Mutants of a minibinder against a Chlamydia DUF5070 domain-containing protein

The target was the DUF5070 domain-containing protein from Chlamydia.

Target sequence: MRAVLHLEHKRYFQNHGHILFEGLAPVSDCKQLEAELKLFLKEVAVVKDRHLQRWRENVHRTLPEVQMIVKRVRLDHLAAELTHRSRVALVRDLWVQKQEEIFFDDCDCSVLLCLSGEKAGWGLFFSGEYPQDVFNWGAGDTAIILRFSSAGFPN

Starting minibinder sequence: MKVDIIRRPGLVIFIFKVEEGGEEWTVAMVVAALGDIFSSRIEVEPVDSDDEENDIFFEQDVEKPPGKTYEEAFEELLEVVIEQIREHLRRR

All structures and all effects on binding described here were computational predictions, not measurements.

(1) The binder mutation R8Y, in strand 1, was predicted to destabilize the complex relative to the starting design. R8 had formed salt bridges with target E36 and E43 and rested against L39, all in a target helix. The tyrosine still touched L39 and hydrogen-bonded to target E43, but the salt bridges were gone, suggesting that a neutral donor was a poor substitute for a positive charge here.

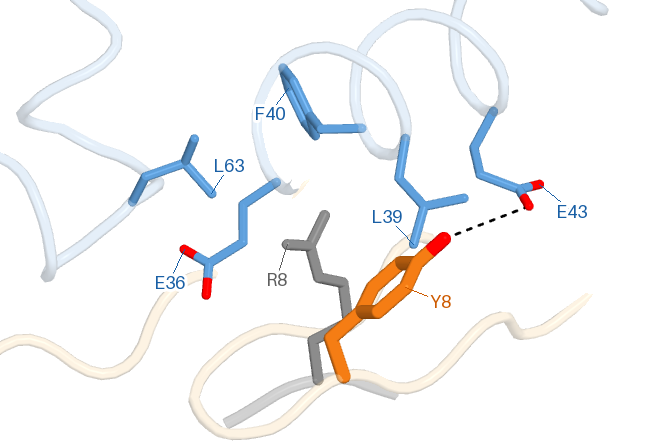
Binder mutation R8Y, with the old side chain in gray, the new one in orange, and target residues including E36, L39 and E43 in blue. In every panel, a dashed line is a polar contact in that particular model; a bond that most other predictions lack is treated as absent in the text.

(2) S39N, in binder strand 4, left the predicted stability essentially unchanged. The serine's hydrogen bond to target R61 gave way to a packing contact with the same residue. Target T62 lost contact with binder V30 and R41 but met binder L11 instead. The hydrogen bond appeared replaceable, and the starting design remained the running best.

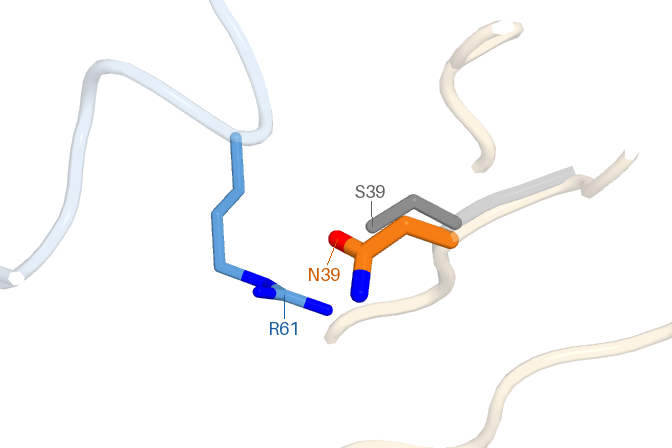
Binder mutation S39N beside target R61.

(3) E45V, also in binder strand 4, was predicted to stabilize the complex, and this mutant became the running best. The glutamate had formed salt bridges with target K48 and R50. Valine gave these up, stayed against K48 and reached target V47. Nonpolar contact may have been worth more here than charge pairing, and a β-branched side chain also tends to suit a strand.

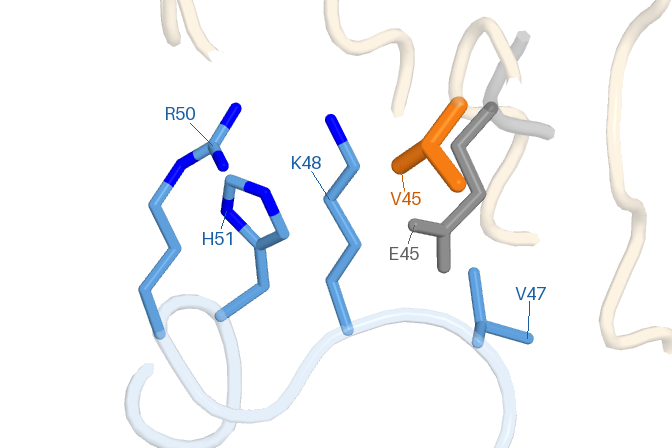
Binder mutation E45V with target V47, K48, R50 and H51.

(4) A large destabilization was predicted for V30Y, in binder strand 3. The valine had sat against target F40, W55 and T62, while the tyrosine kept F40 and W55 and exchanged T62 for target V44. Although new contacts appeared elsewhere, binder I6 lost target E43, and binder I13 lost target F40 and E43. The ring was probably too bulky to fit without disturbing the packing of neighboring strands.

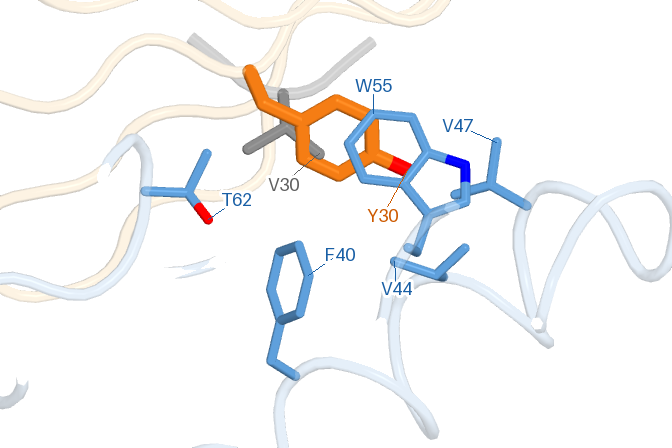
Binder mutation V30Y among target F40, V44, W55 and T62.

(5) The binder mutant R8I was predicted to form a less stable complex than the running best. Isoleucine preserved the contact with target L39 but could not pair with target E36 or E43. A new salt bridge from binder D50 to target K48 did not make up the difference. As with tyrosine, the missing charge at position 8 was the likely cause.

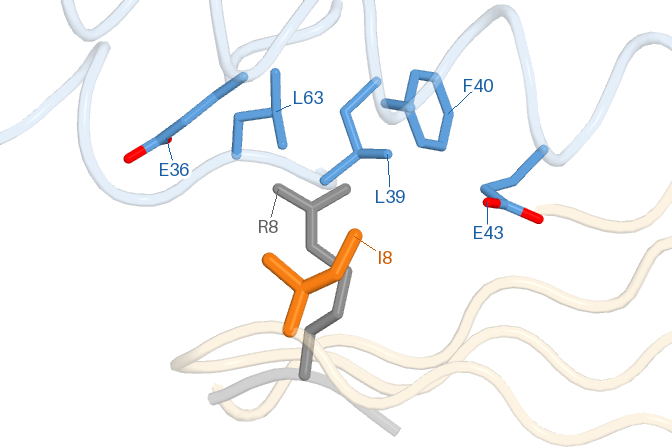
Binder mutation R8I with target E36, L39 and E43.

(6) In binder strand 2, I13Y was predicted to destabilize the complex. Old and new side chains both lay against target F40, V44 and E43, so the contacts alone did not explain the result. One possibility was that isoleucine fitted this helical surface more closely than a larger ring with a polar tip.

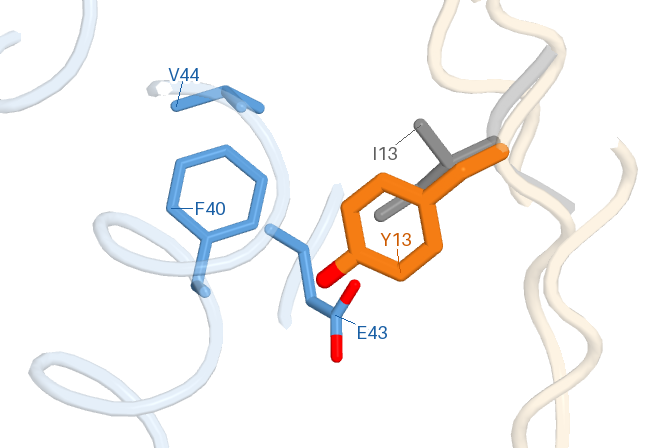
Binder mutation I13Y with target F40, E43 and V44.

(7) The charge reversal E43R, in binder strand 4, lowered the predicted stability of the complex. The binder's glutamate had touched target W55 and hydrogen-bonded to it. Arginine stayed against W55 and extended to target R50 and H51, forming hydrogen bonds with their backbone. It also brought a positive charge close to that of R50, and the repulsion may have outweighed the added contacts.

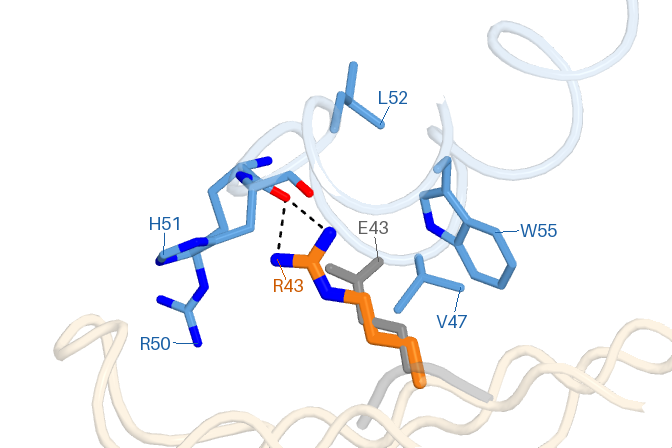
Binder mutation E43R near target R50, H51 and W55.

(8) At the same binder position, E43S was predicted to stabilize the complex. Serine remained in contact with target W55, but its hydrogen bond went to target H51, against which it also packed. Binder F57 gained a contact with H51 as well. A small, neutral polar side chain seemed to let the histidine settle against the binder without placing a like charge beside target R50. The running best now carried E45V and E43S.

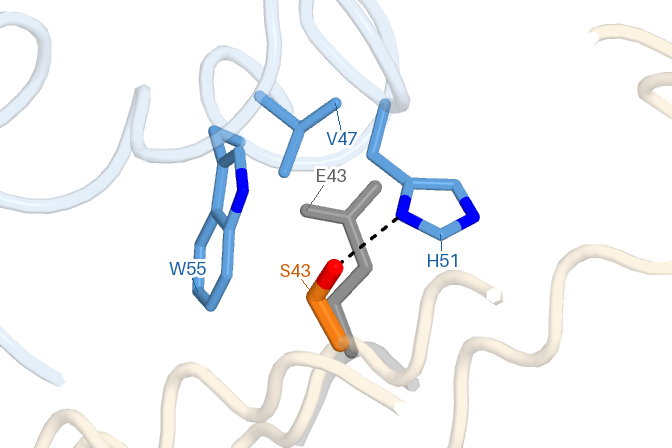
Binder mutation E43S with target V47, H51 and W55.

(9) Repeated on the new running best, binder I13Y was predicted to destabilize the complex strongly. Tyrosine again met the same target residues as isoleucine: F40, E43 and V44. Elsewhere, binder L11 gained target T62 and binder D55 no longer packed against target R50. These shifts did not clearly account for the larger penalty, but tyrosine was disfavored in both backgrounds.

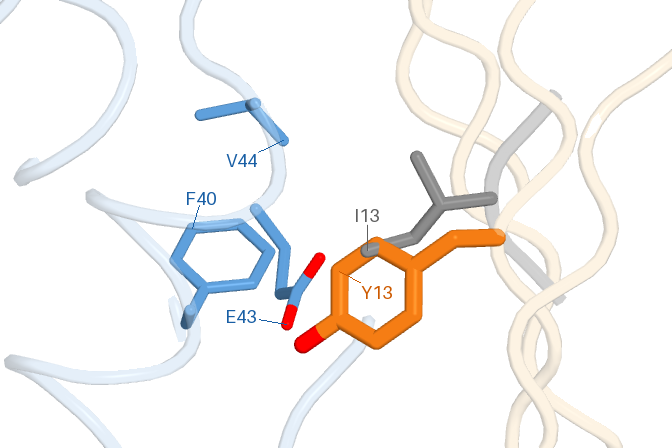
Binder mutation I13Y in the E45V/E43S background, with target F40, E43 and V44.

(10) Binder R8I was also repeated in this background, where the predicted stability fell sharply. Once more the salt bridges to target E36 and E43 disappeared and only the contact with target L39 survived. No other contacts changed, which strengthened the inference that the arginine's charge pairing mattered.

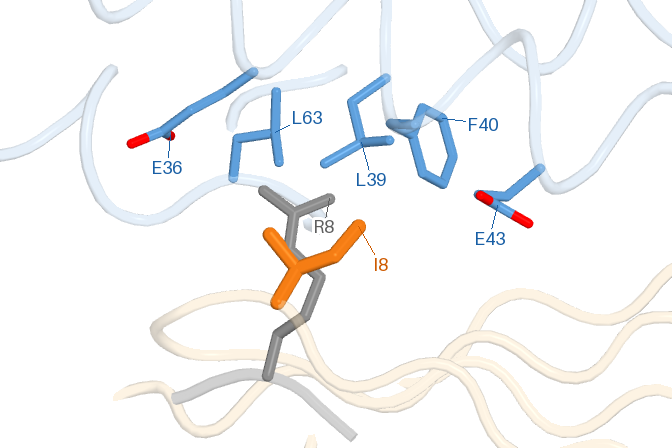
Binder mutation R8I in the E45V/E43S background, with target E36, L39 and E43.

(11) I6E, in binder strand 1, was predicted to destabilize the complex severely. Isoleucine had lain against target E43, and the mutation replaced that packing with a close approach between negative charges. Repulsion at this acidic part of the helix was the probable explanation. Contacts gained elsewhere with target K48 and T62 did not compensate.

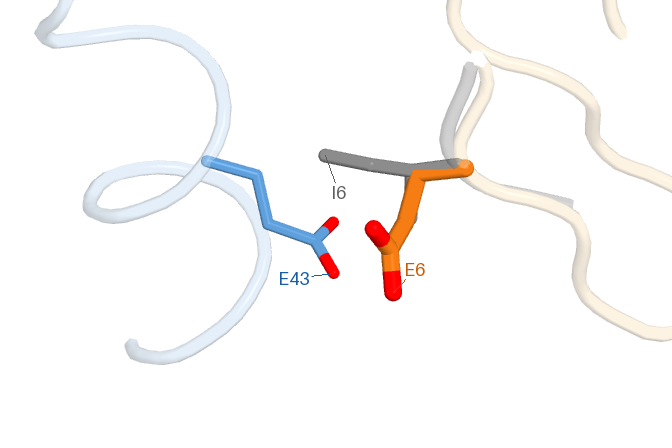
Binder mutation I6E beside target E43.

(12) Adding a hydroxyl group through F57Y, in binder strand 5, was predicted to be destabilizing. Phenylalanine had contacted target H51, R54 and W55, whereas tyrosine kept only R54 and W55. Binder S43 also lost its packing against H51, and binder D55 its packing against target R50, although binder R41 gained hydrogen bonds to target N58 and T62. The hydroxyl may have disrupted the close fit around the histidine.

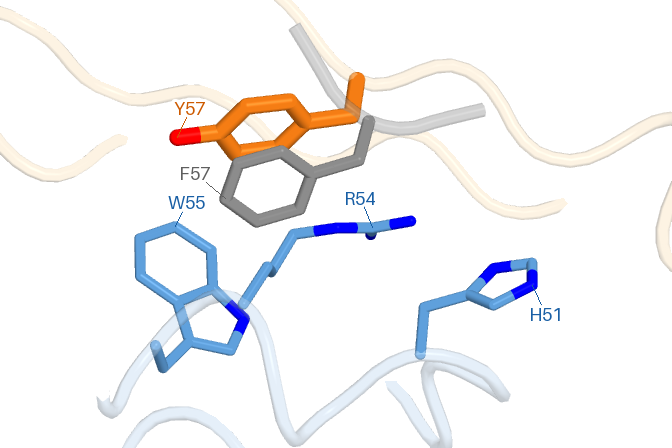
Binder mutation F57Y with target H51, R54 and W55.

(13) L34F, in binder strand 3, had no appreciable effect on predicted stability and was not carried forward. Leucine had only grazed target R61, while phenylalanine lay against target R61, T62 and P64. The position evidently had room for a ring, but the broader contact brought no computed benefit.

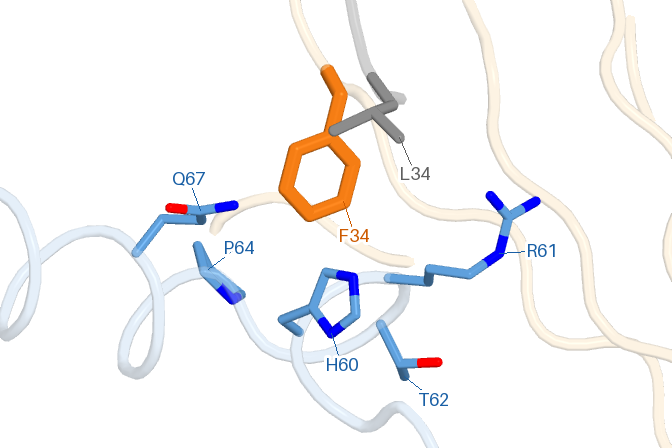
Binder mutation L34F near target R61, T62 and P64.

(14) With V45T, in binder strand 4, the complex was predicted to lose stability. In the running best, the valine packed against target V47 and R50. Threonine made only glancing contact with target R50 and H51, and the hydrogen bond from binder S43 to H51 was lost. Because threonine is similar in size to valine and also β-branched, the result pointed to nonpolar character as the useful property at position 45.

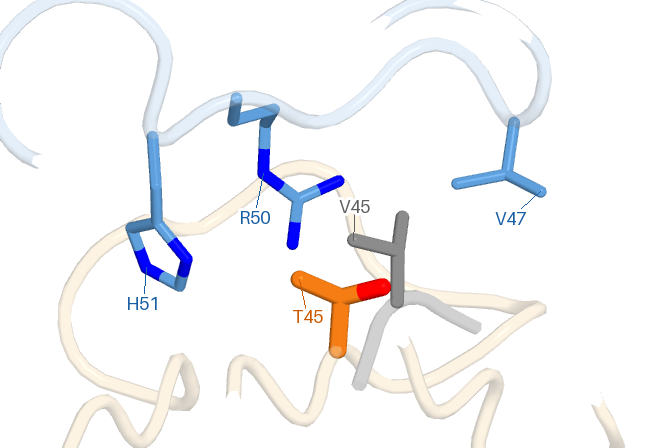
Binder mutation V45T with target V47, R50 and H51.

(15) R41Q, in binder strand 4, was predicted neither to stabilize nor to destabilize the complex, and the running best kept its arginine. Glutamine lost the hydrogen bonds to the backbone of target R54 and E57 but still rested on target W55. Those hydrogen bonds therefore seemed to contribute little on balance.

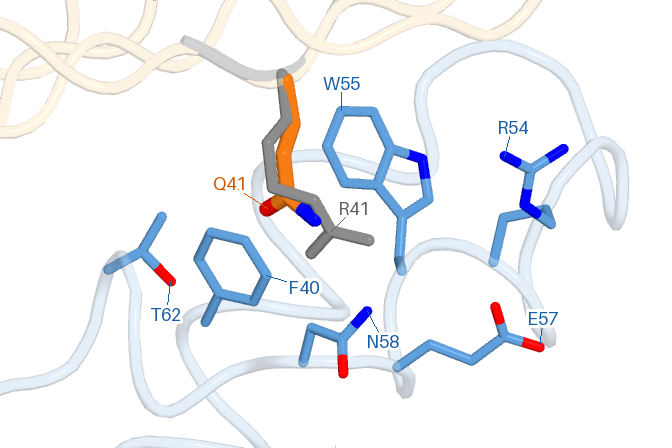
Binder mutation R41Q with target R54, W55 and E57.

(16) In binder strand 3, A28V was predicted to stabilize the complex. Alanine had scarcely reached target V44, V46 and W55, whereas valine packed against each of them. Elsewhere, binder E52 gained a contact with target R50, and binder I13 lost its contact with target V44. The added methyl groups probably filled a gap over this hydrophobic patch. A28V joined E45V and E43S in the running best.

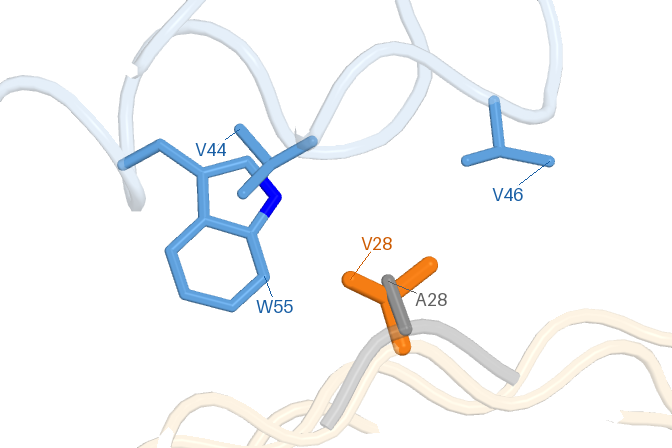
Binder mutation A28V with target V44, V46 and W55.

(17) Destabilization was predicted for I13K, in binder strand 2. Lysine retained the isoleucine's contacts with target F40 and E43, reached target V44 and formed a salt bridge with target E43. However, binder R8 lost its salt bridge to target E36. That loss, or the cost of placing a charge beside F40, may have been responsible. Together with the tyrosine mutants, the result suggested a preference for a compact nonpolar side chain here.

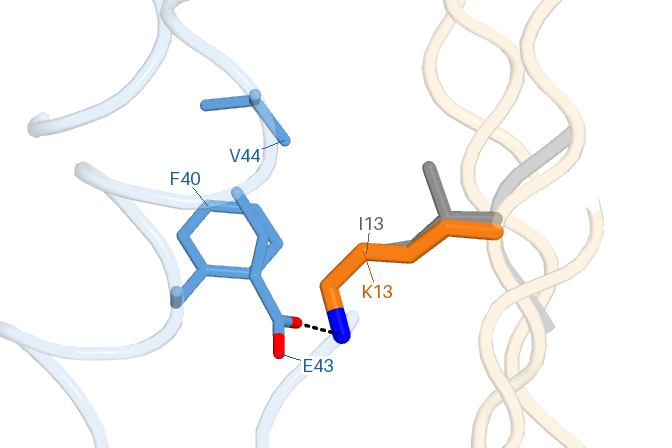
Binder mutation I13K with target F40, E43 and V44.

(18) The binder mutation V44I, in strand 4, was predicted to be roughly neutral and was not retained. Valine and isoleucine both merely brushed target H51, consistent with a position that played little part in the interface.

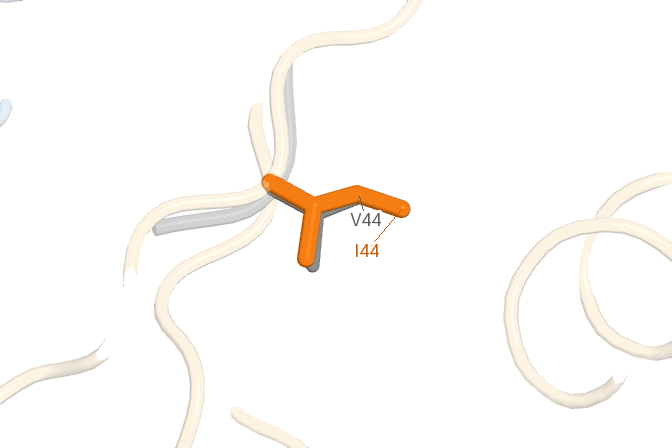
Binder mutation V44I, with no target residue near enough to be shown.

The best design overall carried A28V, E43S and E45V. It was predicted to form a much more stable complex than the starting design, and its interface was modelled with confidence.

Final minibinder sequence: MKVDIIRRPGLVIFIFKVEEGGEEWTVVMVVAALGDIFSSRISVVPVDSDDEENDIFFEQDVEKPPGKTYEEAFEELLEVVIEQIREHLRRR

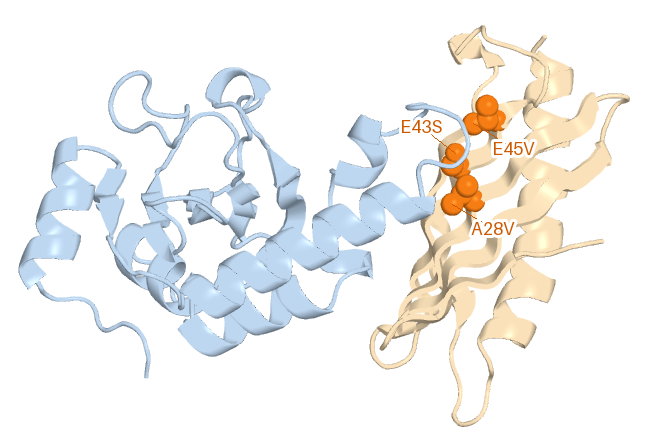
The whole final complex, with the target in pale blue, the binder in pale orange and the side chains that differ from the start as orange spheres.

Overall, the predictions favored a binder whose strands covered target F40, V44, V46, V47 and W55 with compact aliphatic side chains. These were isoleucine at binder position 13 and valine at 28, 30 and 45. Size mattered in both directions, since alanine appeared too small at 28 and tyrosine too large at 30. At 45, valine was preferred to both glutamate and threonine.

Opposite target E36 and E43, the predictions favored a positively charged arginine at binder position 8, with a nonpolar isoleucine at 6. Around target H51 and W55, they favored a small polar serine at binder position 43 and phenylalanine over tyrosine at 57. Binder positions 34, 39, 41 and 44 each tolerated the one substitution tried, without gain.

The predictions argued against placing like charges together, as with glutamate at binder position 6 facing target E43 or arginine at binder position 43 facing target R50. They also disfavored removing the charge at position 8, or putting tyrosine or lysine at 13. An added salt bridge or a wider contact did not by itself raise predicted stability, which appeared to depend more on matching each side chain's size and polarity to the target surface it faced.